Researcher: The target is glutaredoxin, a small redox protein. Our antibody Fv starts on a largely helical site.

Target sequence: MTFVVYSKDGCPYCTKVEQVLKLAELKHVIYKLDTDYTRQEFYEKFGRGSTFPKVTCDDKTIGGCTETVQYLRENKLV

Starting design: VH: QVQLVQSGAEVKKPGSSVKVSCKASGYISDFDDFSWVRQAPGQGLEYLGIILFFIDLTNYNEKFKGRVTITADKSTSTAYMELSSLRSEDTAVYYCARTEDDDTGDPTAMDVWGQGTMVTVSS VL: DVVMTQSPLSLPVTLGQPASISCRSSQSLVDSNRNTLLYWFQQRPGQSPRRLIYKVSNRDSGVPDRFSGSGSGTDFTLKISRVEAEDVGVYYCMQDLRVPYTFGQGTKLEIK

The predicted pose of the binder on its target:
């Protein structure tokens, strides 16, 4: 089970979800906008109007920070 | 600047519990974290655990599993650490420390420390 | 757990002379954002710890410029270019890359 965080600089909710995954001791990878992917690639993957962060688990989209925390609680991963 | 003020010294008997408070003053971000660290007399620093203040997410050092509970009261900007089943080797100064989470998304650990709370466990 | 090993554990220094403290981690402290999550703390006698250096080499506000940090990966150093009497105390390195957060054993700096 591997989480991927699509993040960007200057994004407090991106930082918070990264901290949540660290404290839950869950395997994760952080991708940064304009380093690891483009904004066009982000919108193609998640849809136009999507906001940061976006989190996937084994290539399945979970959502943003709030949805990720909820997902972890519902699955007793925290 | 944020200041962390801890509750006063405690003397406890083995087998009892202690609850130490850590009140933050000044501005507290929703994203700030609070850690607990202890120091036995003449010894080094030991991490107990951490709480993400406004979502109550905790992580505990496995060494203390089942004995330590960290909580937060958002209305008073206060974090708590409770240690149960006390033993003489739990005699230590207990510190709280903040992890700053700034607007750049680049948090830095334990930038502000409380004054410490001496907990003495003796018969 | 990430083991943090300091040397020396005791460091007597003559006033005005340099001091150097080594910290080694059992695994790389580099995170996926390319930050190196190594910190230095000073604890003066009878006081709470105070952070001196964050993320290897960044001095906190109010820390004298005679303190400097360096290193990479697993090997780190805290240097004091000219030791002053107020520098007496115990120095700890710490990592927050992985939970549990771990500290070195401490290095006690004393004036000869």
């Amino acid at each position: 089970m591997t989480f991927v965080v699509y993040s960007k600089d200057g994004c407090p909710y991106c930082t918070k979800v990264e901290q949540v995954l660290k404290l839950a001791e869950l395997k994760h990878v952080i991708y940064k906008l304009d380093t690891d992917y483009t904004r066009q690639e982000f919108y193609e993957k998640f849809g136009r109007g999507s906001t940061f962060p976006k989190v996937t688990c084994d290539d399945k989209t979970i959502g943003g920070c709030t949805e990720t925390v909820q997902y972890l609680r519902e699955n007793k991963l925290v | 600047q944020v200041q962390l003020v801890q509750s006063g010294a405690e003397v406890k008997k083995p087998g009892s519990s202690v609850k130490v408070s850590c009140k933050a003053s000044g501005y507290i971000s929703d994203f700030d974290d609070f850690s607990w660290v202890r120091q036995a007399p003449g010894q080094g620093l030991e991490y107990l655990g951490i709480i993400l203040f406004f979502i109550d997410l905790t992580n505990y050092n496995e060494k203390f599993k089942g004995r330590v509970t960290i909580t937060a009261d958002k209305s008073t900007s206060t974090a708590y650490m409770e240690l149960s089943s006390l033993r003489s080797e739990d005699t230590a100064v207990y510190y709280c420390a903040r992890t700053e989470d700034d607007d750049t998304g680049d948090p830095t650990a334990m930038d502000v420390w409380g004054q410490g709370t001496m907990v003495t466990v003796s018969s | 757990d990430v083991v943090m090993t300091q040397s020396p554990l005791s460091l007597p220094v003559t006033l005005g002379q340099p001091a150097s403290i080594s910290c080694r981690s059992s695994q790389s402290l580099v995170d996926s954002n390319r930050n190196t999550l190594l910190y230095w703390f000073q604890q003066r006698p009878g006081q709470s710890p105070r952070r001196l250096i964050y993320k290897v080499s960044n001095r906190d506000s109010g820390v004298p410029d005679r303190f400097s940090g360096s290193g990479s990966g697993t090997d780190f150093t805290l240097k004091i270019s000219r030791v002053e009497a107020e520098d007496v105390g115990v120095y700890y390195c710490m990592q927050d890359l992985r939970v549990p957060y771990t500290f070195g054993q401490g290095t006690k700096l004393e004036i000869k």

Modeller: All structures and outcomes here are predictions, not measurements. H: and L: mark the antibody's heavy and light chains, each numbered sequentially; target residues have no prefix.

Researcher: The first trial makes H:G105L and L:Y101Q. The glycine backbone hydrogen-bonds to T15; the tyrosine grazes Q19, K22 and L23. Which way, if any, does binding move?

Modeller: Downward, in the prediction. Leucine rests against D9 and G10, and glutamine finds no steady partner. Losing the T15 bond may contribute.

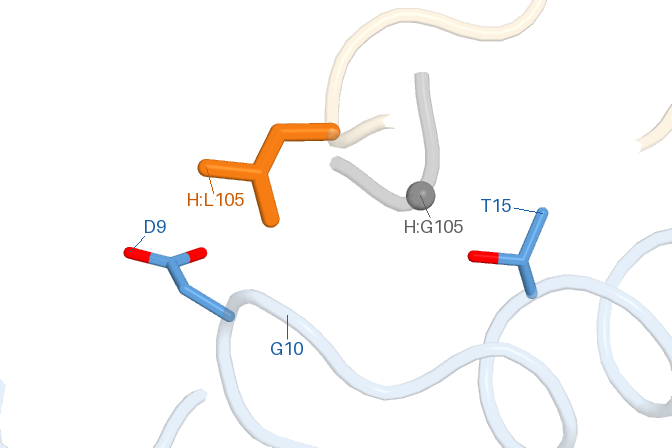
H:G105L near D9, G10 and T15, with old side chains gray, new ones orange and target residues blue. These views use one predicted model apiece and draw its polar contacts as dashes; the discussion ignores those that don't recur across predictions.

Researcher: Do H:D101L, L:N33H and L:L97R help or hurt? The aspartate has no steady contact, the asparagine bonds to E18 and touches K32, and the leucine brushes K22.

Modeller: Neither, as modelled. H:L101 reaches P12 and T15, and histidine keeps the E18 bond while adding I30, without evident benefit.

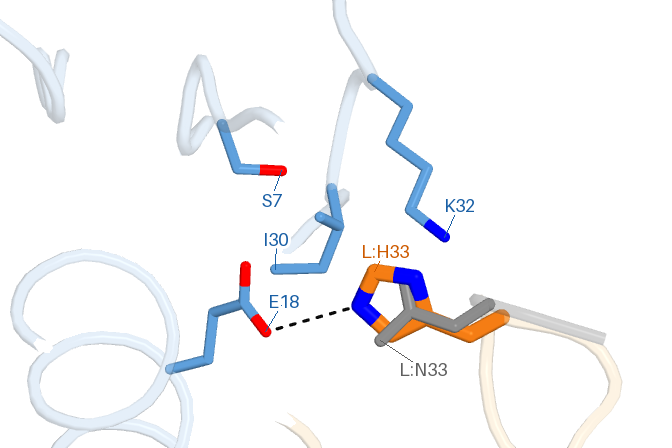
L:N33H beside E18, I30 and K32.

Researcher: Do H:L52F, H:L57D and L:V99I cost us binding? Both leucines touch L23, H:L57 also meets V20 and V78, and the valine touches E25.

Modeller: Yes, much predicted binding is lost, and no reliable pose emerges. Putting a charge against that hydrophobic patch is a plausible cause.

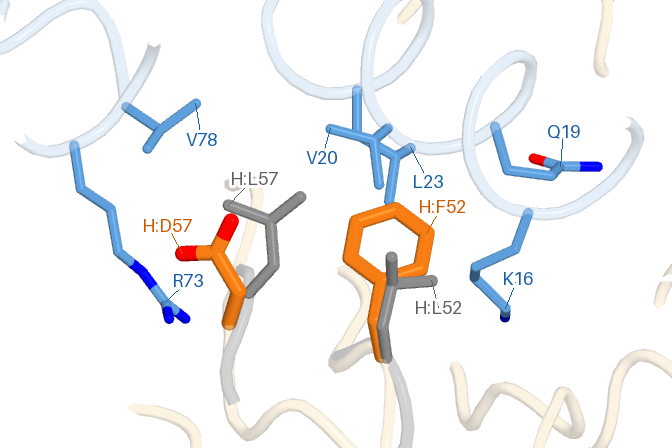
H:L52F and H:L57D laid onto the earlier pose, near V20, L23 and V78.

Researcher: Still from the start, where do H:L57M, H:P107L and L:N33H move binding? The old residues meet the hydrophobic patch, T15, and E18 and K32, respectively.

Modeller: Upward, by prediction, making this the running best. Methionine adds A24, leucine stays on T15, and histidine bonds to and lies against E18. Fuller packing may help, though no edit is isolated.

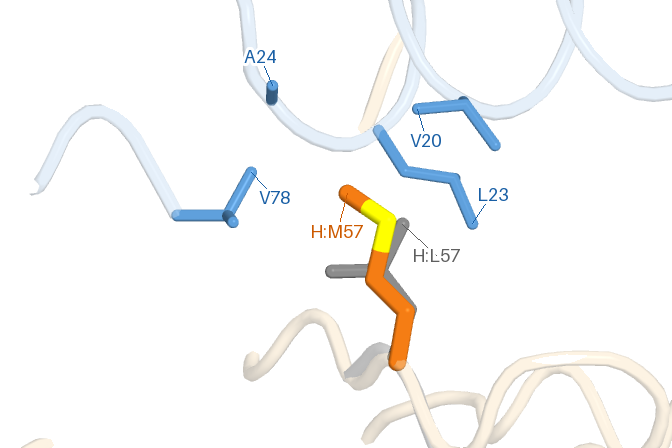
H:L57M among V20, L23, A24 and V78.

Researcher: Do H:F54I, H:T104W and H:G105I help or hurt? Phenylalanine touches K16, threonine skims G10 through P12, and glycine bonds to T15.

Modeller: Neither, in the model. H:I54 adds Y13, H:I105 trades T15 for D9, and tryptophan forms backbone bonds with G10 and C11, perhaps offsetting the lost bond.

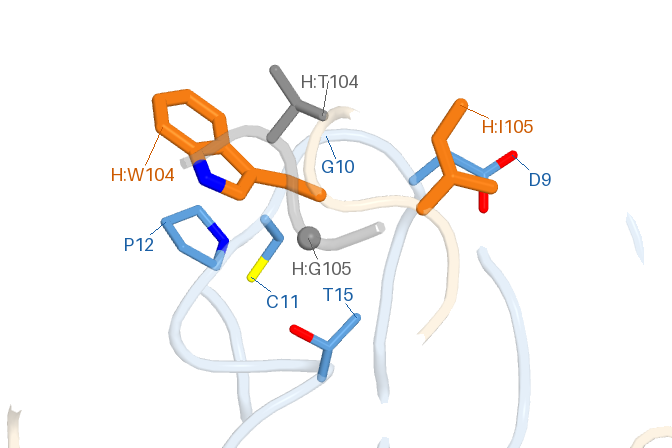
H:T104W and H:G105I near D9, G10, C11 and T15.

Researcher: Is there a cost to H:M57L and H:E100K? Methionine covers the hydrophobic patch; glutamate has no steady partner.

Modeller: No, predicted binding holds. Leucine keeps V20, L23 and V78, and lysine stays free. This suggests methionine is not behind the earlier gain.

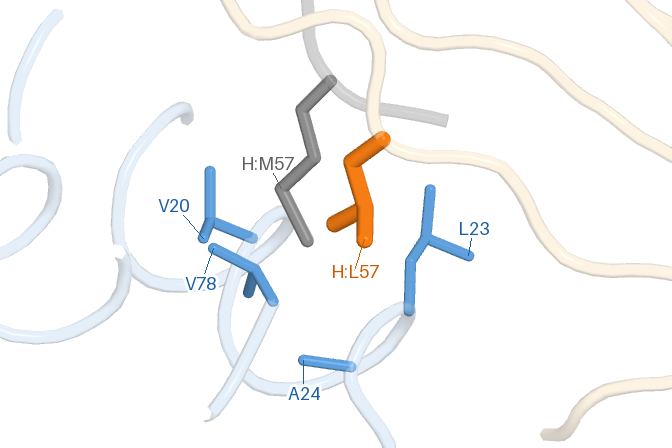
H:M57L beside V20, L23, A24 and V78.

Researcher: In what direction do H:M57I, on that same patch, and L:R34A, replacing an unengaged arginine, move binding?

Modeller: Upward, as computed, and both carry forward. Isoleucine touches V20, V69 and V78, alanine stays clear, and hydrogen bonds appear from H:N59 to E25 and L:H33 to D9. The branched side chain may fit better, or removing arginine may help indirectly.

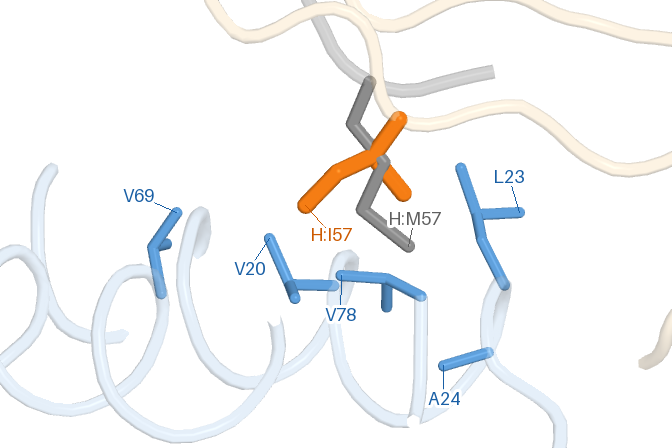
H:M57I among V20, L23, V69 and V78.

Researcher: Do H:L52T, H:G105E and L:V99A help or hurt? Leucine lies against Q19, V20 and L23, glycine bonds to T15, and valine meets E25.

Modeller: They hurt predicted binding badly. Threonine and alanine only graze the target, while glutamate leaves T15 for G10 and acidic D9. Lost packing and charge repulsion could both contribute.

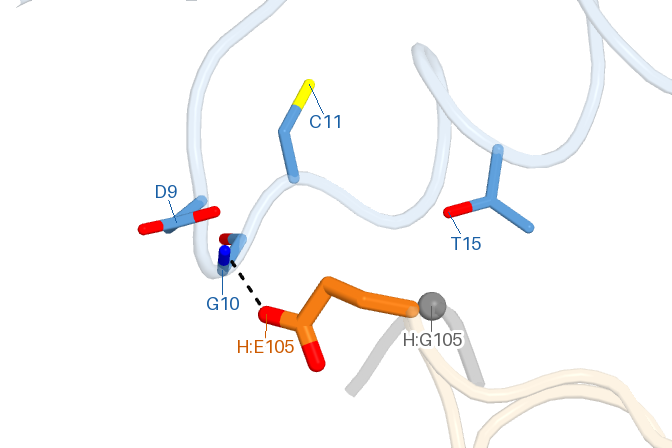
H:G105E near D9, G10 and T15, with the old binder laid onto the new pose.

Researcher: Do H:F54L and H:I55N cost anything? The phenylalanine now lacks steady contact; the isoleucine backbone bonds to R73.

Modeller: No, predicted binding improves, giving a new running best. Leucine settles against Y13 and K16, asparagine keeps the R73 bond and touches V69, and H:I57 gains L23. This loop, CDR-H2, probably seats more snugly.

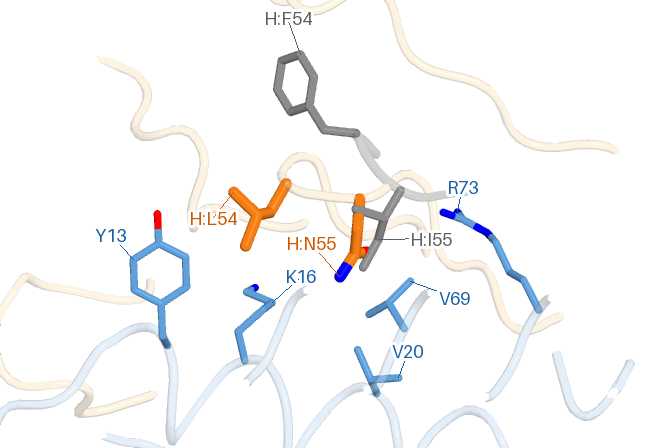
H:F54L and H:I55N near Y13, K16, V69 and R73.

Researcher: Where do H:N55L, H:T104D and L:S32R take binding? Asparagine meets V69 and R73, threonine shares a backbone bond with G10, and serine brushes I30.

Modeller: Nowhere; the prediction stays put. Leucine adds K16 and C65, and arginine bonds to the backbone of target H28. However, the G10 bond goes and H:I57 loses V20 and L23, so the changes may cancel.

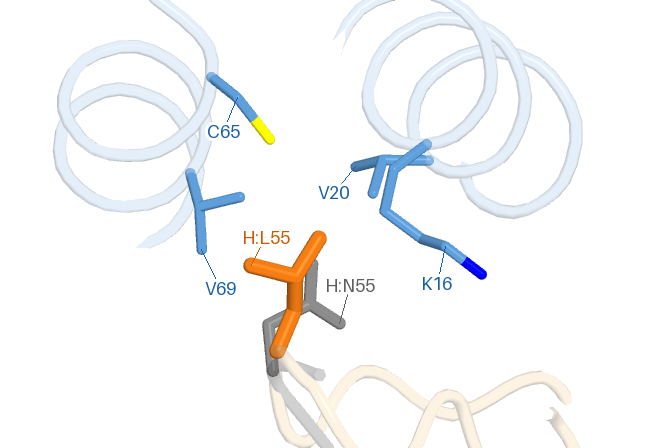
H:N55L beside K16, C65 and V69.

Researcher: Do H:L54D, H:N59S and L:V99P help or hurt? Leucine touches Y13 and K16, asparagine bonds to L23's backbone, and valine meets E25.

Modeller: They hurt severely in the model. Aspartate disengages, serine touches L23 without the bond, and proline meets L23 and E25. Lost nonpolar packing and hydrogen bonding are likely contributors.

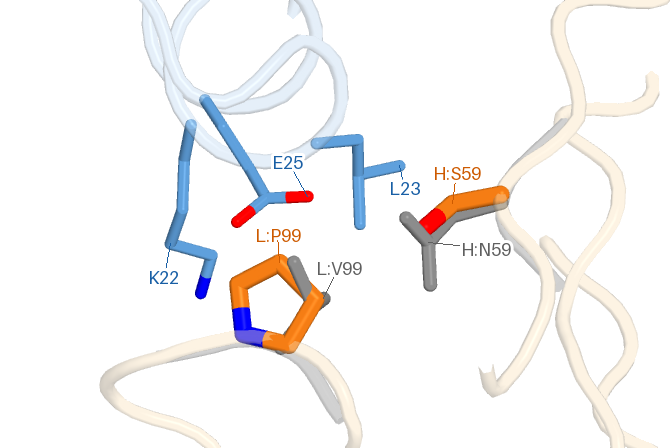
L:V99P and H:N59S near K22, L23 and E25.

Researcher: Do H:G105N and L:L97R cost us anything? Glycine bonds to T15, and leucine grazes K22.

Modeller: Yes, predicted binding is lost. Asparagine leaves T15 for G10 and C11, while arginine still only grazes K22. Since L:L97R also appears in a neutral trial, suspicion falls on replacing glycine.

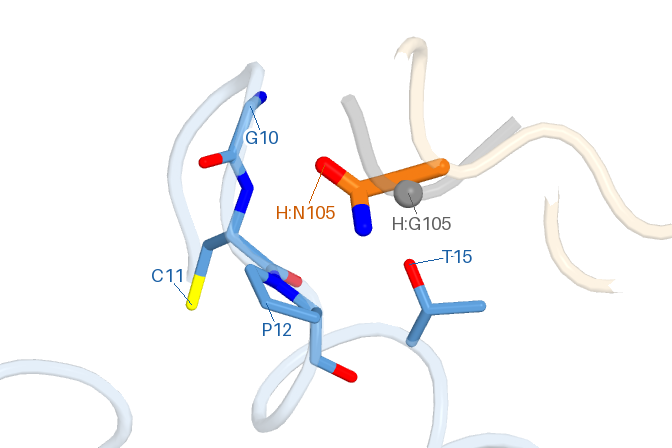
H:G105N beside G10, C11 and T15.

Researcher: Which way do H:F31N and L:Y101R move binding? Phenylalanine spans P12, Y13 and K16; tyrosine now hydrogen-bonds to K22.

Modeller: Steeply downward, as predicted. Asparagine retains only K16, arginine disengages, and the salt bridge from H:D33 to K16 disappears. Either aromatic ring may supply a fit that its replacement cannot.

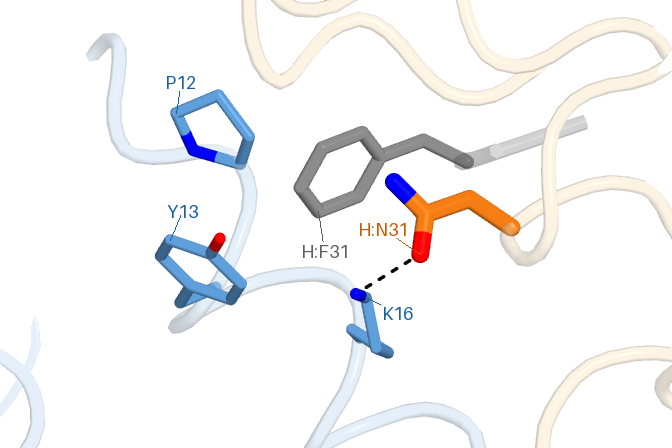
H:F31N beside P12, Y13 and K16.

Researcher: Do H:D101L, H:D106R and L:V56A help or hurt? H:D101 now touches T15; the others have no steady contact.

Modeller: They help predicted binding, and all join the running best. Leucine covers P12 and T15, plausibly suiting their nonpolar surfaces, while the others stay unengaged. But H:D101L also appears in a neutral trial, so contacts alone don't explain the gain.

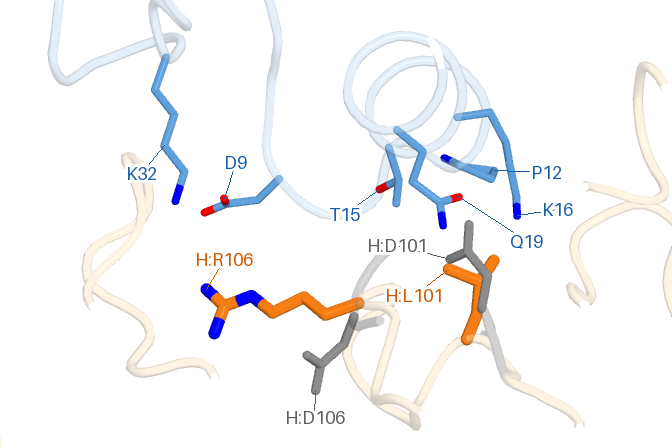
H:D101L and H:D106R, with target D9, P12, T15 and K16.

Researcher: Is there a cost to H:F31K, H:N55I and H:L107W? Phenylalanine covers P12, Y13 and K16, asparagine meets V69 and R73, and leucine touches T15 and Q19.

Modeller: Yes, a large predicted loss. Lysine keeps P12 and Y13, isoleucine trades V69 for K16, and tryptophan loses T15. A positive charge beside K16 or excess bulk at Q19 may be responsible.

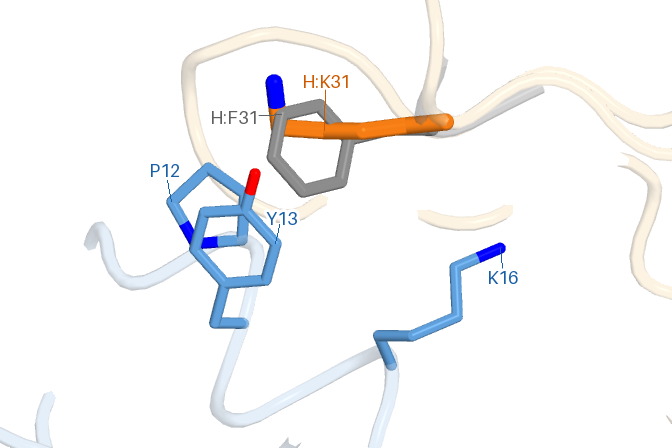
H:F31K near P12, Y13 and K16.

Researcher: Where do H:F31I, H:D32F and H:D33E send binding? H:F31 sits as before, H:D32 is unengaged, and H:D33 pairs with K16 and bonds to Q19.

Modeller: Far downward, as modelled. Isoleucine keeps only K16, the new phenylalanine finds no partner, and glutamate retains Q19 but loses the salt bridge. Shape and reach seem to matter even when hydrophobicity or charge is preserved.

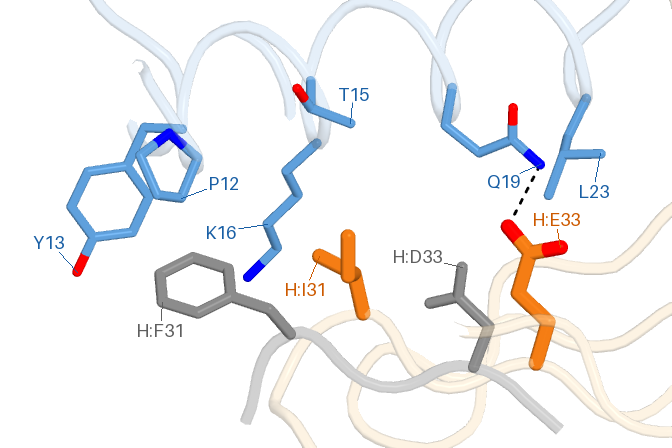
H:F31I and H:D33E near P12, Y13, K16 and Q19.

Researcher: Do H:D56S and L:L97Q help or hurt? The old residues just brush R73 and K22, respectively.

Modeller: Neither, by prediction. Both replacements make similarly faint contacts, suggesting tolerant positions at the rim.

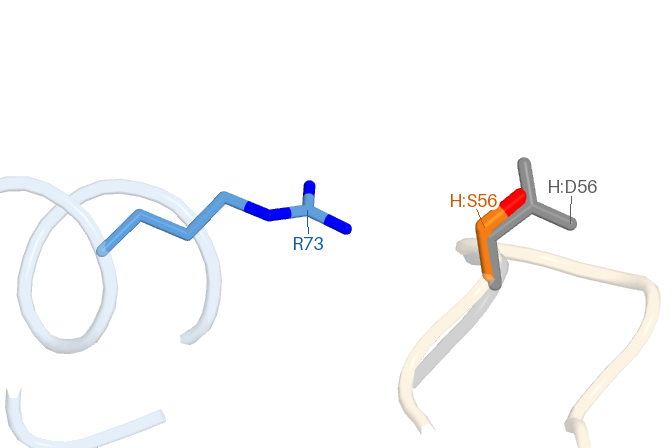
H:D56S beside R73.

Researcher: Which design is best overall?

Modeller: The one carrying H:F54L, H:I55N, H:L57I, H:D101L, H:D106R, H:P107L, L:N33H, L:R34A and L:V56A. It is predicted to bind far better than the start, with a confidently modelled interface.

Final design: VH: QVQLVQSGAEVKKPGSSVKVSCKASGYISDFDDFSWVRQAPGQGLEYLGIILFLNDITNYNEKFKGRVTITADKSTSTAYMELSSLRSEDTAVYYCARTELDDTGRLTAMDVWGQGTMVTVSS VL: DVVMTQSPLSLPVTLGQPASISCRSSQSLVDSHANTLLYWFQQRPGQSPRRLIYKASNRDSGVPDRFSGSGSGTDFTLKISRVEAEDVGVYYCMQDLRVPYTFGQGTKLEIK

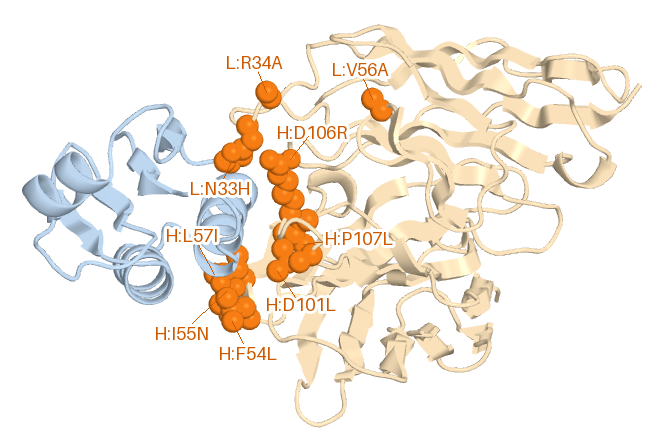
The final complex, with the target pale blue, the binder pale orange and changed side chains as orange spheres.

Researcher: What does this target want from a binder?

Modeller: The predictions favor nonpolar cover for its helices: aromatic H:F31 and aliphatic H:L54 around Y13 and K16, H:I50 and H:L52 on L23, H:I57 across V20, L23, V69 and V78, and H:L101 and H:L107 around T15.

They also favor well-placed polar partners: H:D33 for K16 and Q19, H:N59 for L23's backbone, L:H33 for E18, and L:Y101 for K22. Glycine is preferred at H:105, where every replacement loses the T15 bond, though one combination breaks even.

They disfavor replacing H:F31, putting aspartate at H:54 or H:57, and shrinking H:L52 and L:V99. Because the edits come in groups, each single-position lesson remains an inference.